Researcher: The target is a C40 family peptidase from Eggerthellaceae: MGNYGSVVDYAMSRIGCPYVWAAEGPDAFDCSGLVRWAYLQVGISLPHYTESLYACAKNRVPVSEARPGDVLYRPGHVGIAVSYGGSHYVHAPTFNAYVRDTDPLSWSGFTCALQF

The starting nanobody, numbered sequentially along its chain, is: QVQLVESGGGLVQAGGSLRLACIASGRTSSIRVMAWFRQAPGKEREFVAAIEWIGGTTYYGESVKGRFTISRDNAKNTVYLQMNRLKPEDTAVYFCAAFVEDEEPGRFPVLIEFWGQGTQVTVSS

Folding the sequences together gives this model.
Amino acid sequence: MGNYGSVVDYAMSRIGCPYVWAAEGPDAFDCSGLVRWAYLQVGISLPHYTESLYACAKNRVPVSEARPGDVLYRPGHVGIAVSYGGSHYVHAPTFNAYVRDTDPLSWSGFTCALQF
Amino acid sequence: QVQLVESGGGLVQAGGSLRLACIASGRTSSIRVMAWFRQAPGKEREFVAAIEWIGGTTYYGESVKGRFTISRDNAKNTVYLQMNRLKPEDTAVYFCAAFVEDEEPGRFPVLIEFWGQGTQVTVSS
Repeated sequence: MGNYGSVVDYAMSRIGCPYVWAAEGPDAFDCSGLVRWAYLQVGISLPHYTESLYACAKNRVPVSEARPGDVLYRPGHVGIAVSYGGSHYVHAPTFNAYVRDTDPLSWSGFTCALQF
Repeated sequence: QVQLVESGGGLVQAGGSLRLACIASGRTSSIRVMAWFRQAPGKEREFVAAIEWIGGTTYYGESVKGRFTISRDNAKNTVYLQMNRLKPEDTAVYFCAAFVEDEEPGRFPVLIEFWGQGTQVTVSS
């Protein structure tokens, strides 16, 4: 289903929400909780854990092949690509931080993009 | 890099108790949360309990509140899950998880997950 532009819009709408461990929205998130929440808004139910997201992905492609809405993955952390190639992406990073889209891809350590 | 080893699983009758342990090794100084999750066959991995490494704040899943207690021993880098009044529905593989602040050079801090291999808990009716 090709509604991944809406996934991006939903994820971007949460910028400024606080990071809360184990939170799944609508007003607080951890990294995989943001992914789960954004995809749920377009009718796709995903698991809340980064390893489960990795395991259930239909495709796993290099980060350079990421499409908007794809889930950028490294062991233990995820975000959502906003741009092709993921140079612009949104995530809930860690304690005492907020959902944000301002971090450089080069600092992320993402190893692949997950496609659902 | 954090390695997690679970122990204490086994077979127990309904109403019984078990105590799981998880020993963390490696770069343990950056651990922010230790947690237990469980997964029954054909089901999604379910949050069970967590404890913040600093301050000791605890969190529990609704299905285990009042029956399970998470605790830690900082000197041994170990987290425990005391499971009381066990039910057949508690049957699952129990996984220890560590949520660790990434301190690698050239990267911004993020909270990354490390997982143990799991220990089987089986509750007979």

Where do they meet?

Modeller: All structures and binding effects here are computed by prediction, not measured. The target presents the aromatic loop residues Y19, W21, Y49 and F95, along with R74, H77, H91 and helical W107. The binder's CDR1, CDR2 and framework gather mainly around W21, while CDR3 reaches across the site. Each design is compared with the parent, the best so far.

Researcher: What does P105E in CDR3 do?

Modeller: It gives a poorer predicted binder, with no reliable pose. The proline has no steady target contact, so contacts don't explain this; it may help shape the loop.

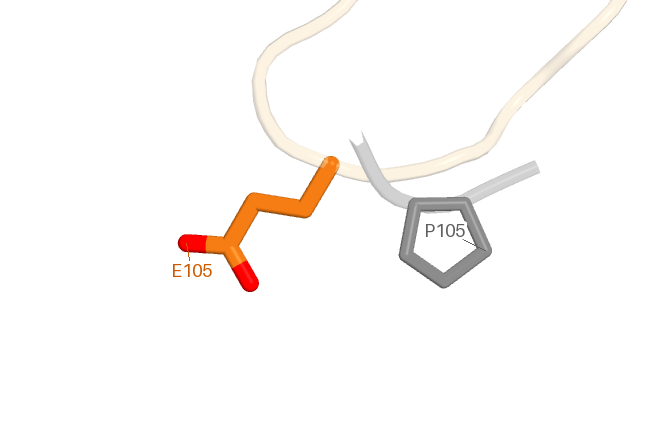
P105E overlaid on the parent's pose, with the old side chain gray, the new orange, and no target residue (blue in other close-ups) near enough to draw. In every panel, a dashed line is a polar contact in that particular model; the text counts only contacts that most of the models share.

Researcher: And E101F, G106K and V110F, all in CDR3?

Modeller: A predicted loss, and the pose is uncertain. In the parent, V110 rests against target H77, while the other two only graze the target. Added bulk may crowd the loop.

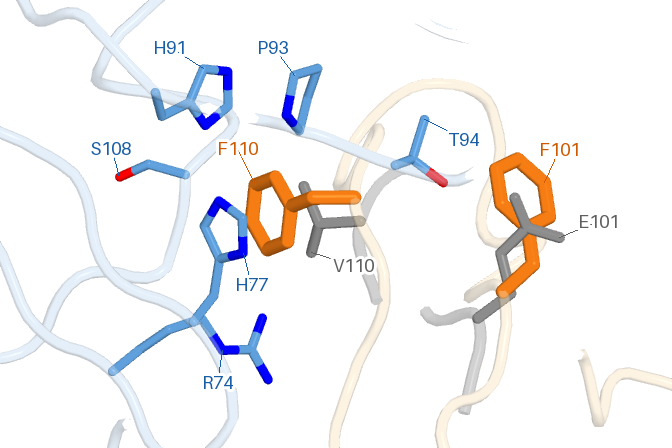
V110F and E101F with target R74, H77, H91 and T94.

Researcher: R107M, also in CDR3?

Modeller: It scores level with the parent, which stays. The arginine lies against target R74, W107 and G109; methionine only brushes them, and binder E101 gains a hydrogen bond to target T94. Relieving repulsion from R74 may offset the lost packing.

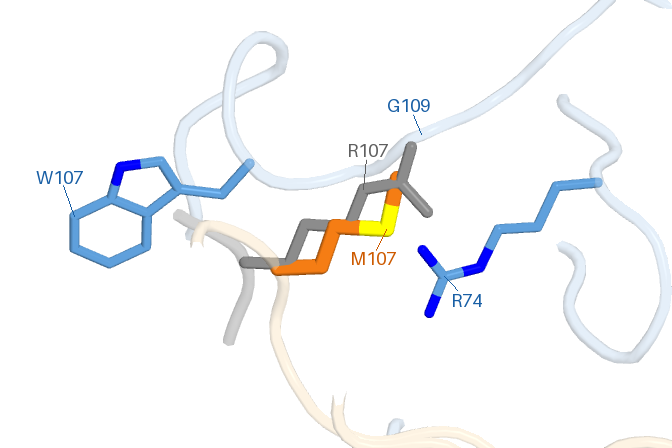
R107M with target R74, W107 and G109.

Researcher: R107E with F108N and I112A?

Modeller: The modelled interaction gets weaker, with no dependable pose. The parent's F108 nestles among target Y89, H91 and W107, and I112 covers target G76. Losing nonpolar surface could matter, though no substitution is isolated.

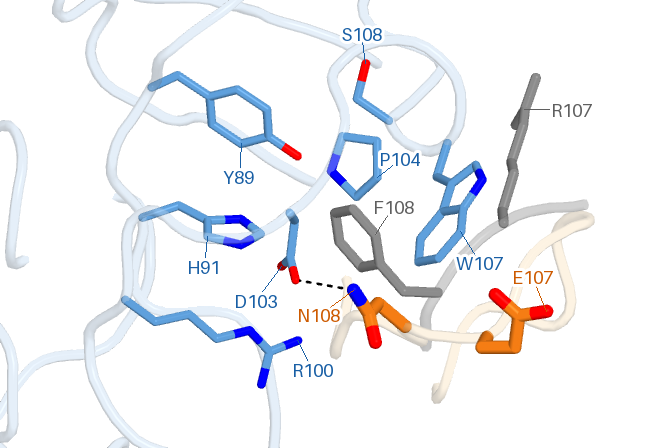
F108N and R107E with target Y89, H91, D103 and W107.

Researcher: R32L in CDR1, with G106L and I112Q?

Modeller: This design scores below the parent and cannot be placed confidently. It changes the residues touching target F95 and G76 and enlarges a loop glycine; any could be responsible.

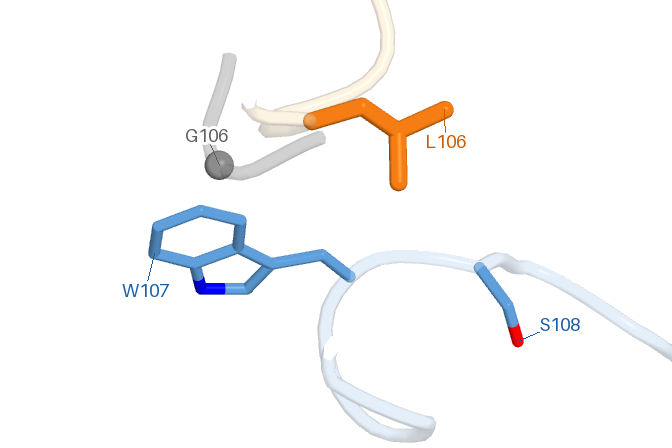
G106L overlaid on the parent's pose, with target W107 and S108.

Researcher: R107Y, F108R and V110F?

Modeller: A poorer predicted binder, without a trustworthy pose. A charge replaces the ring in the target's largely aromatic H91 and W107 patch, and a ring replaces the valine beside target H77. Either might fit badly.

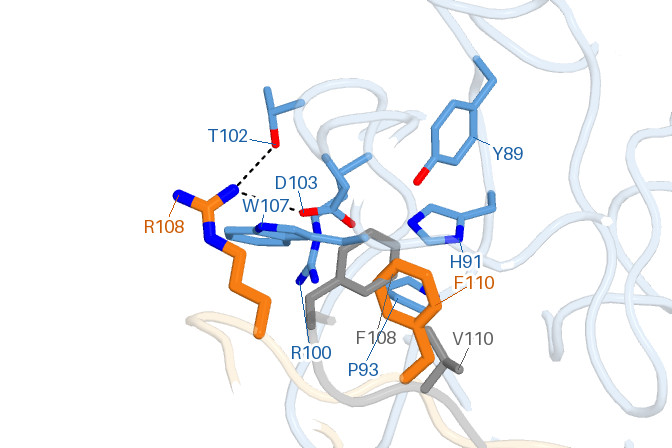
V110F and F108R with target Y89, H91, P93 and W107.

Researcher: R32A, plus F99A and L111F in CDR3?

Modeller: The design scores below the parent, its placement unresolved. The alanines remove side chains that lean on target F95 and W21, while phenylalanine adds bulk where leucine meets target Y19 and F95.

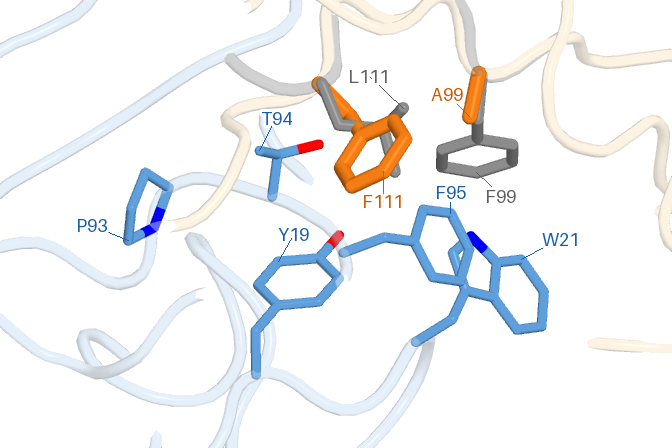
L111F and F99A overlaid on the parent's pose, with target Y19, W21 and F95.

Researcher: R32E, A50K in CDR2, and D102G in CDR3?

Modeller: That is a predicted loss, with no settled pose. Glycine cannot keep D102's salt bridge to target R74, the charge beside target F95 reverses, and lysine may be too large where alanine touches target W21.

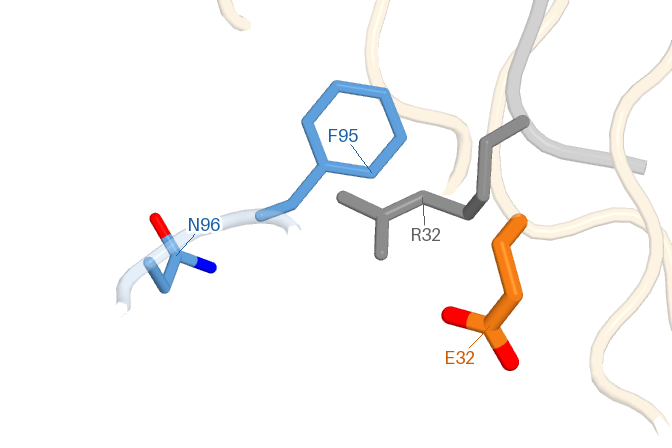
R32E with target F95 and N96.

Researcher: P105E, V110G and I112L?

Modeller: A predicted gain, so this becomes the parent. G110 trades valine's contact with target H77 for a backbone hydrogen bond with target P93. L112 just grazes target R74 instead of covering G76, and E105 makes no steady contact. Binder P109's backbone now bonds to target R74 and Y59 meets target W21, although D102's salt bridge and A35's contact with W21 go. Since P105E alone is a predicted loss, the other substitutions probably help CDR3 reseat.

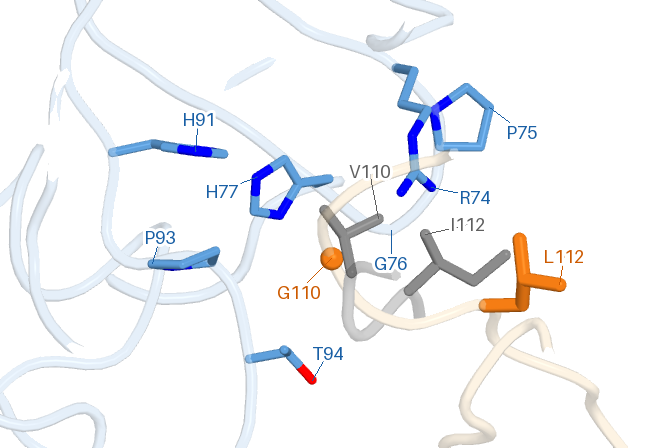
V110G and I112L with target R74, G76, H77 and P93.

Researcher: F108Y on that parent?

Modeller: The prediction is essentially unchanged, and phenylalanine stays. Both rings touch target G109; tyrosine also reaches target S108, to no evident benefit.

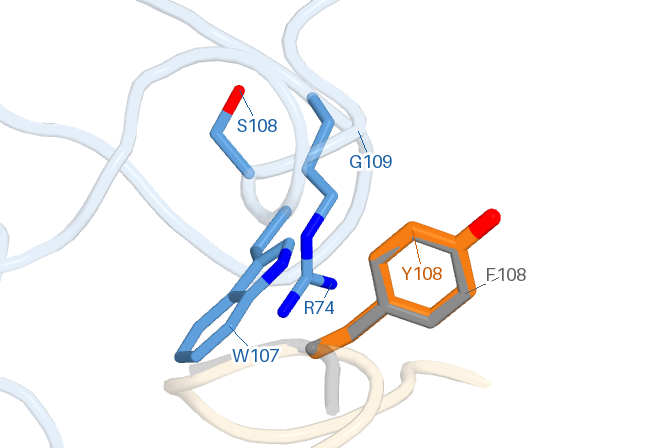
F108Y with target R74, W107, S108 and G109.

Researcher: Y59L in CDR2?

Modeller: A large predicted loss, leaving no credible pose. Tyrosine lies against target W21 and A22, and leucine presumably cannot replace its broad, flat face.

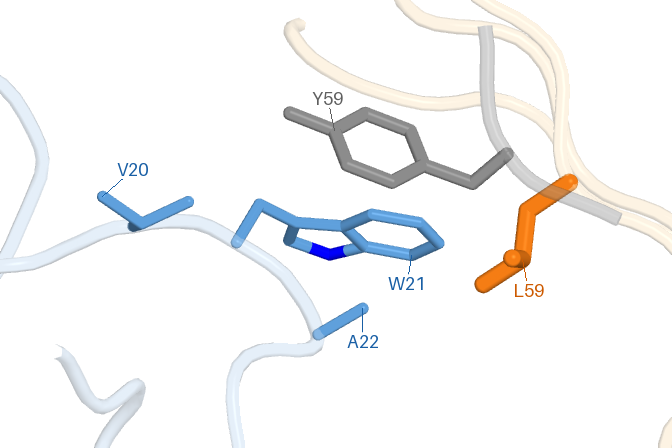
Y59L with target V20, W21 and A22.

Researcher: G55S in CDR2, with F99Y?

Modeller: The modelled interaction gets stronger, and both carry forward. Position 55 has no steady contact either way, and Y99 meets target W21 as phenylalanine does. Binder F108 gains a backbone hydrogen bond with target W107, but which substitution helps is unclear.

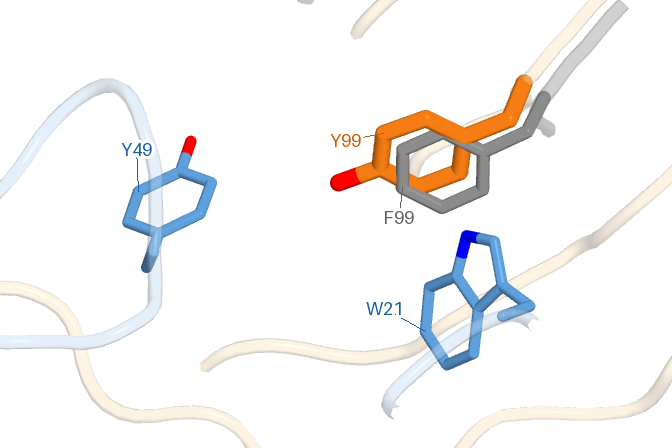
F99Y with target W21 and Y49.

Researcher: E113L in CDR3?

Modeller: It is a better predicted binder and the new parent. Glutamate touches target G76 but sits near the like-charged target E51. Leucine packs against E51, P75 and G76, probably replacing repulsion with nonpolar contact, even though binder F108 loses its new hydrogen bond.

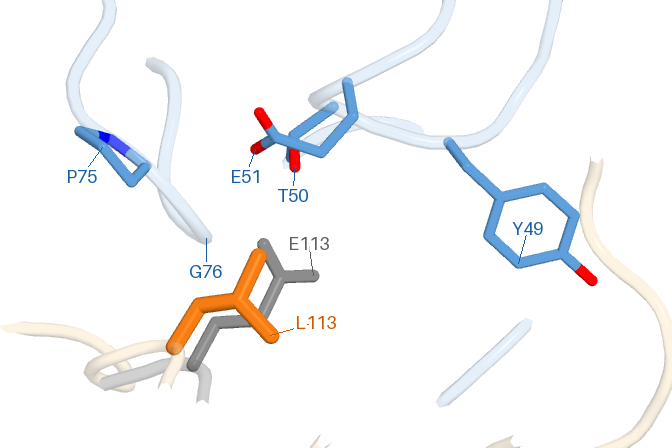
E113L with target E51, P75 and G76.

Researcher: Y99W, G106I and G110S?

Modeller: This scores below the parent. W99 still meets target W21, and I106 loses glycine's faint touch on target W107. Where G110 bonds to target R74 through its backbone, serine makes its own hydrogen bond and touches H77, but binder P109's bond to R74 disappears.

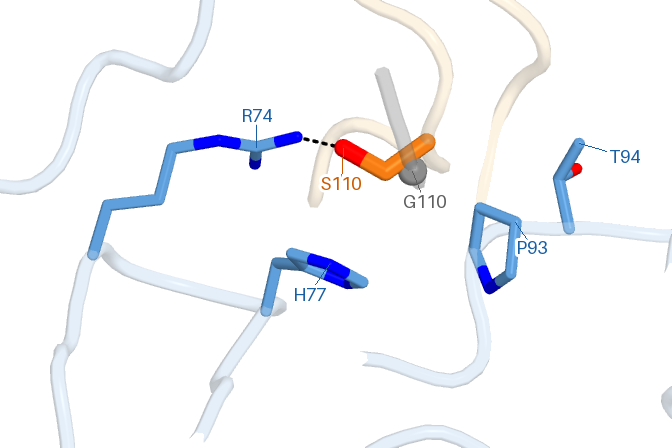
G110S with target R74, H77, P93 and T94.

Researcher: V33A in CDR1, with G110D and L111S?

Modeller: The modelled interaction gets much weaker, and no clear pose emerges. V33 spans target W21 and F95, and L111 also covers F95, so both lose nonpolar bulk. Aspartate might complement target R74 but could disturb the backbone bonding there.

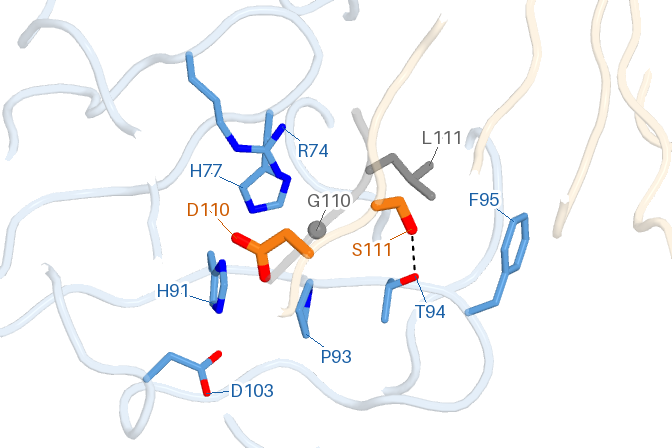
L111S and G110D with target R74, H77 and F95.

Researcher: G110S with L111F?

Modeller: A much poorer predicted binder. F111 keeps its backbone bond to target R74 and touches T94 as well as F95, which binder E52 also reaches. But S110 rests on target H77, and positions 109 and 110 both lose their bonds to R74. Both serine designs lose the P109 bond, suggesting that a side chain at 110 displaces the loop.

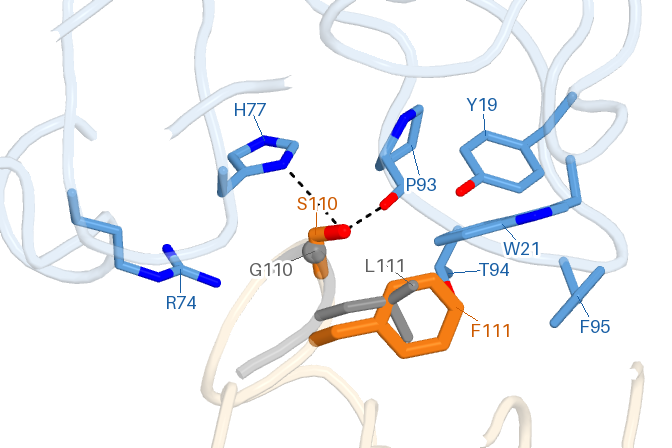
L111F and G110S with target R74, H77, T94 and F95.

Researcher: G106S, R107K and P109I?

Modeller: This design scores above the parent and replaces it. S106 loses glycine's slight contact, and K107, like arginine, only skims target W107. I109 keeps proline's bond to target R74 and its packing on H91, D103 and W107, and adds a backbone hydrogen bond with W107. Isoleucine has the backbone NH that proline lacks, a plausible though unisolated cause.

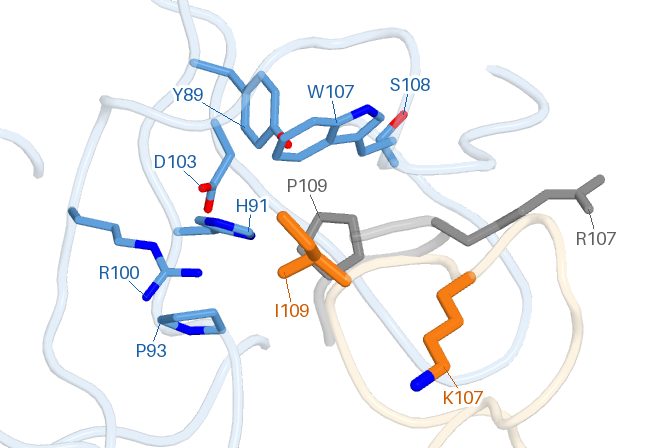
P109I and R107K with target H91, D103, W107 and S108.

Researcher: Y99I with G110T?

Modeller: A large predicted loss, with the pose in doubt. Isoleucine removes the ring beside target W21, and threonine adds a branched side chain where glycine bonds to target R74. Either could explain it.

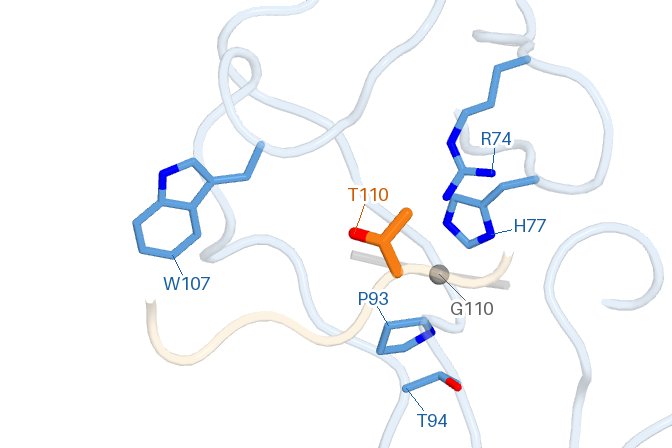
G110T overlaid on the parent's pose, with target R74, H77 and P93.

Researcher: Which design is best overall?

Modeller: The one combining G55S, F99Y, P105E, G106S, R107K, P109I, V110G, I112L and E113L. It is a far better predicted binder than the start, with a confidently modelled interface: QVQLVESGGGLVQAGGSLRLACIASGRTSSIRVMAWFRQAPGKEREFVAAIEWISGTTYYGESVKGRFTISRDNAKNTVYLQMNRLKPEDTAVYFCAAYVEDEEESKFIGLLLFWGQGTQVTVSS

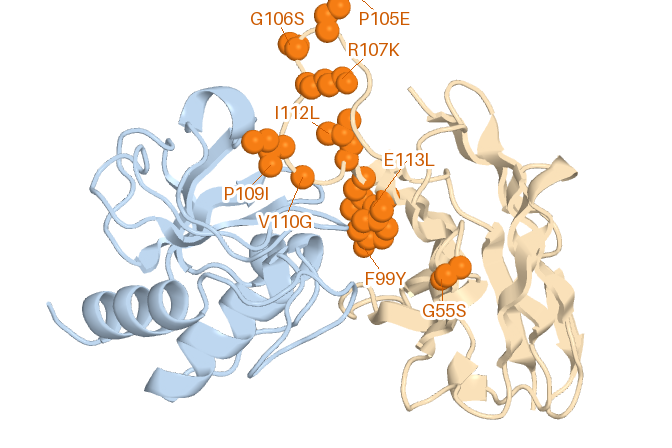
The final complex, with the target pale blue, the binder pale orange and the changed side chains as orange spheres.

Researcher: What does this target want from a binder?

Modeller: The predictions favor aromatic and nonpolar cover for target W21 and F95. Binder Y59 has the clearest support, with Y99, V33 and a small A50 around W21, and R32 and L111 against F95. Framework F37 and F47 meet target Y49.

They also favor a CDR3 backbone that hydrogen-bonds to target R74 through positions 109 to 111, with isoleucine at 109 against target H91 and W107, and glycine at 110. Phenylalanine or tyrosine suits 108, and leucine suits 113.

They disfavor an acid near target E51 and leucine in place of binder Y59. Side chains at 110, loss of the ring at 99, and changes to L111 also look risky, although that evidence comes from combined substitutions.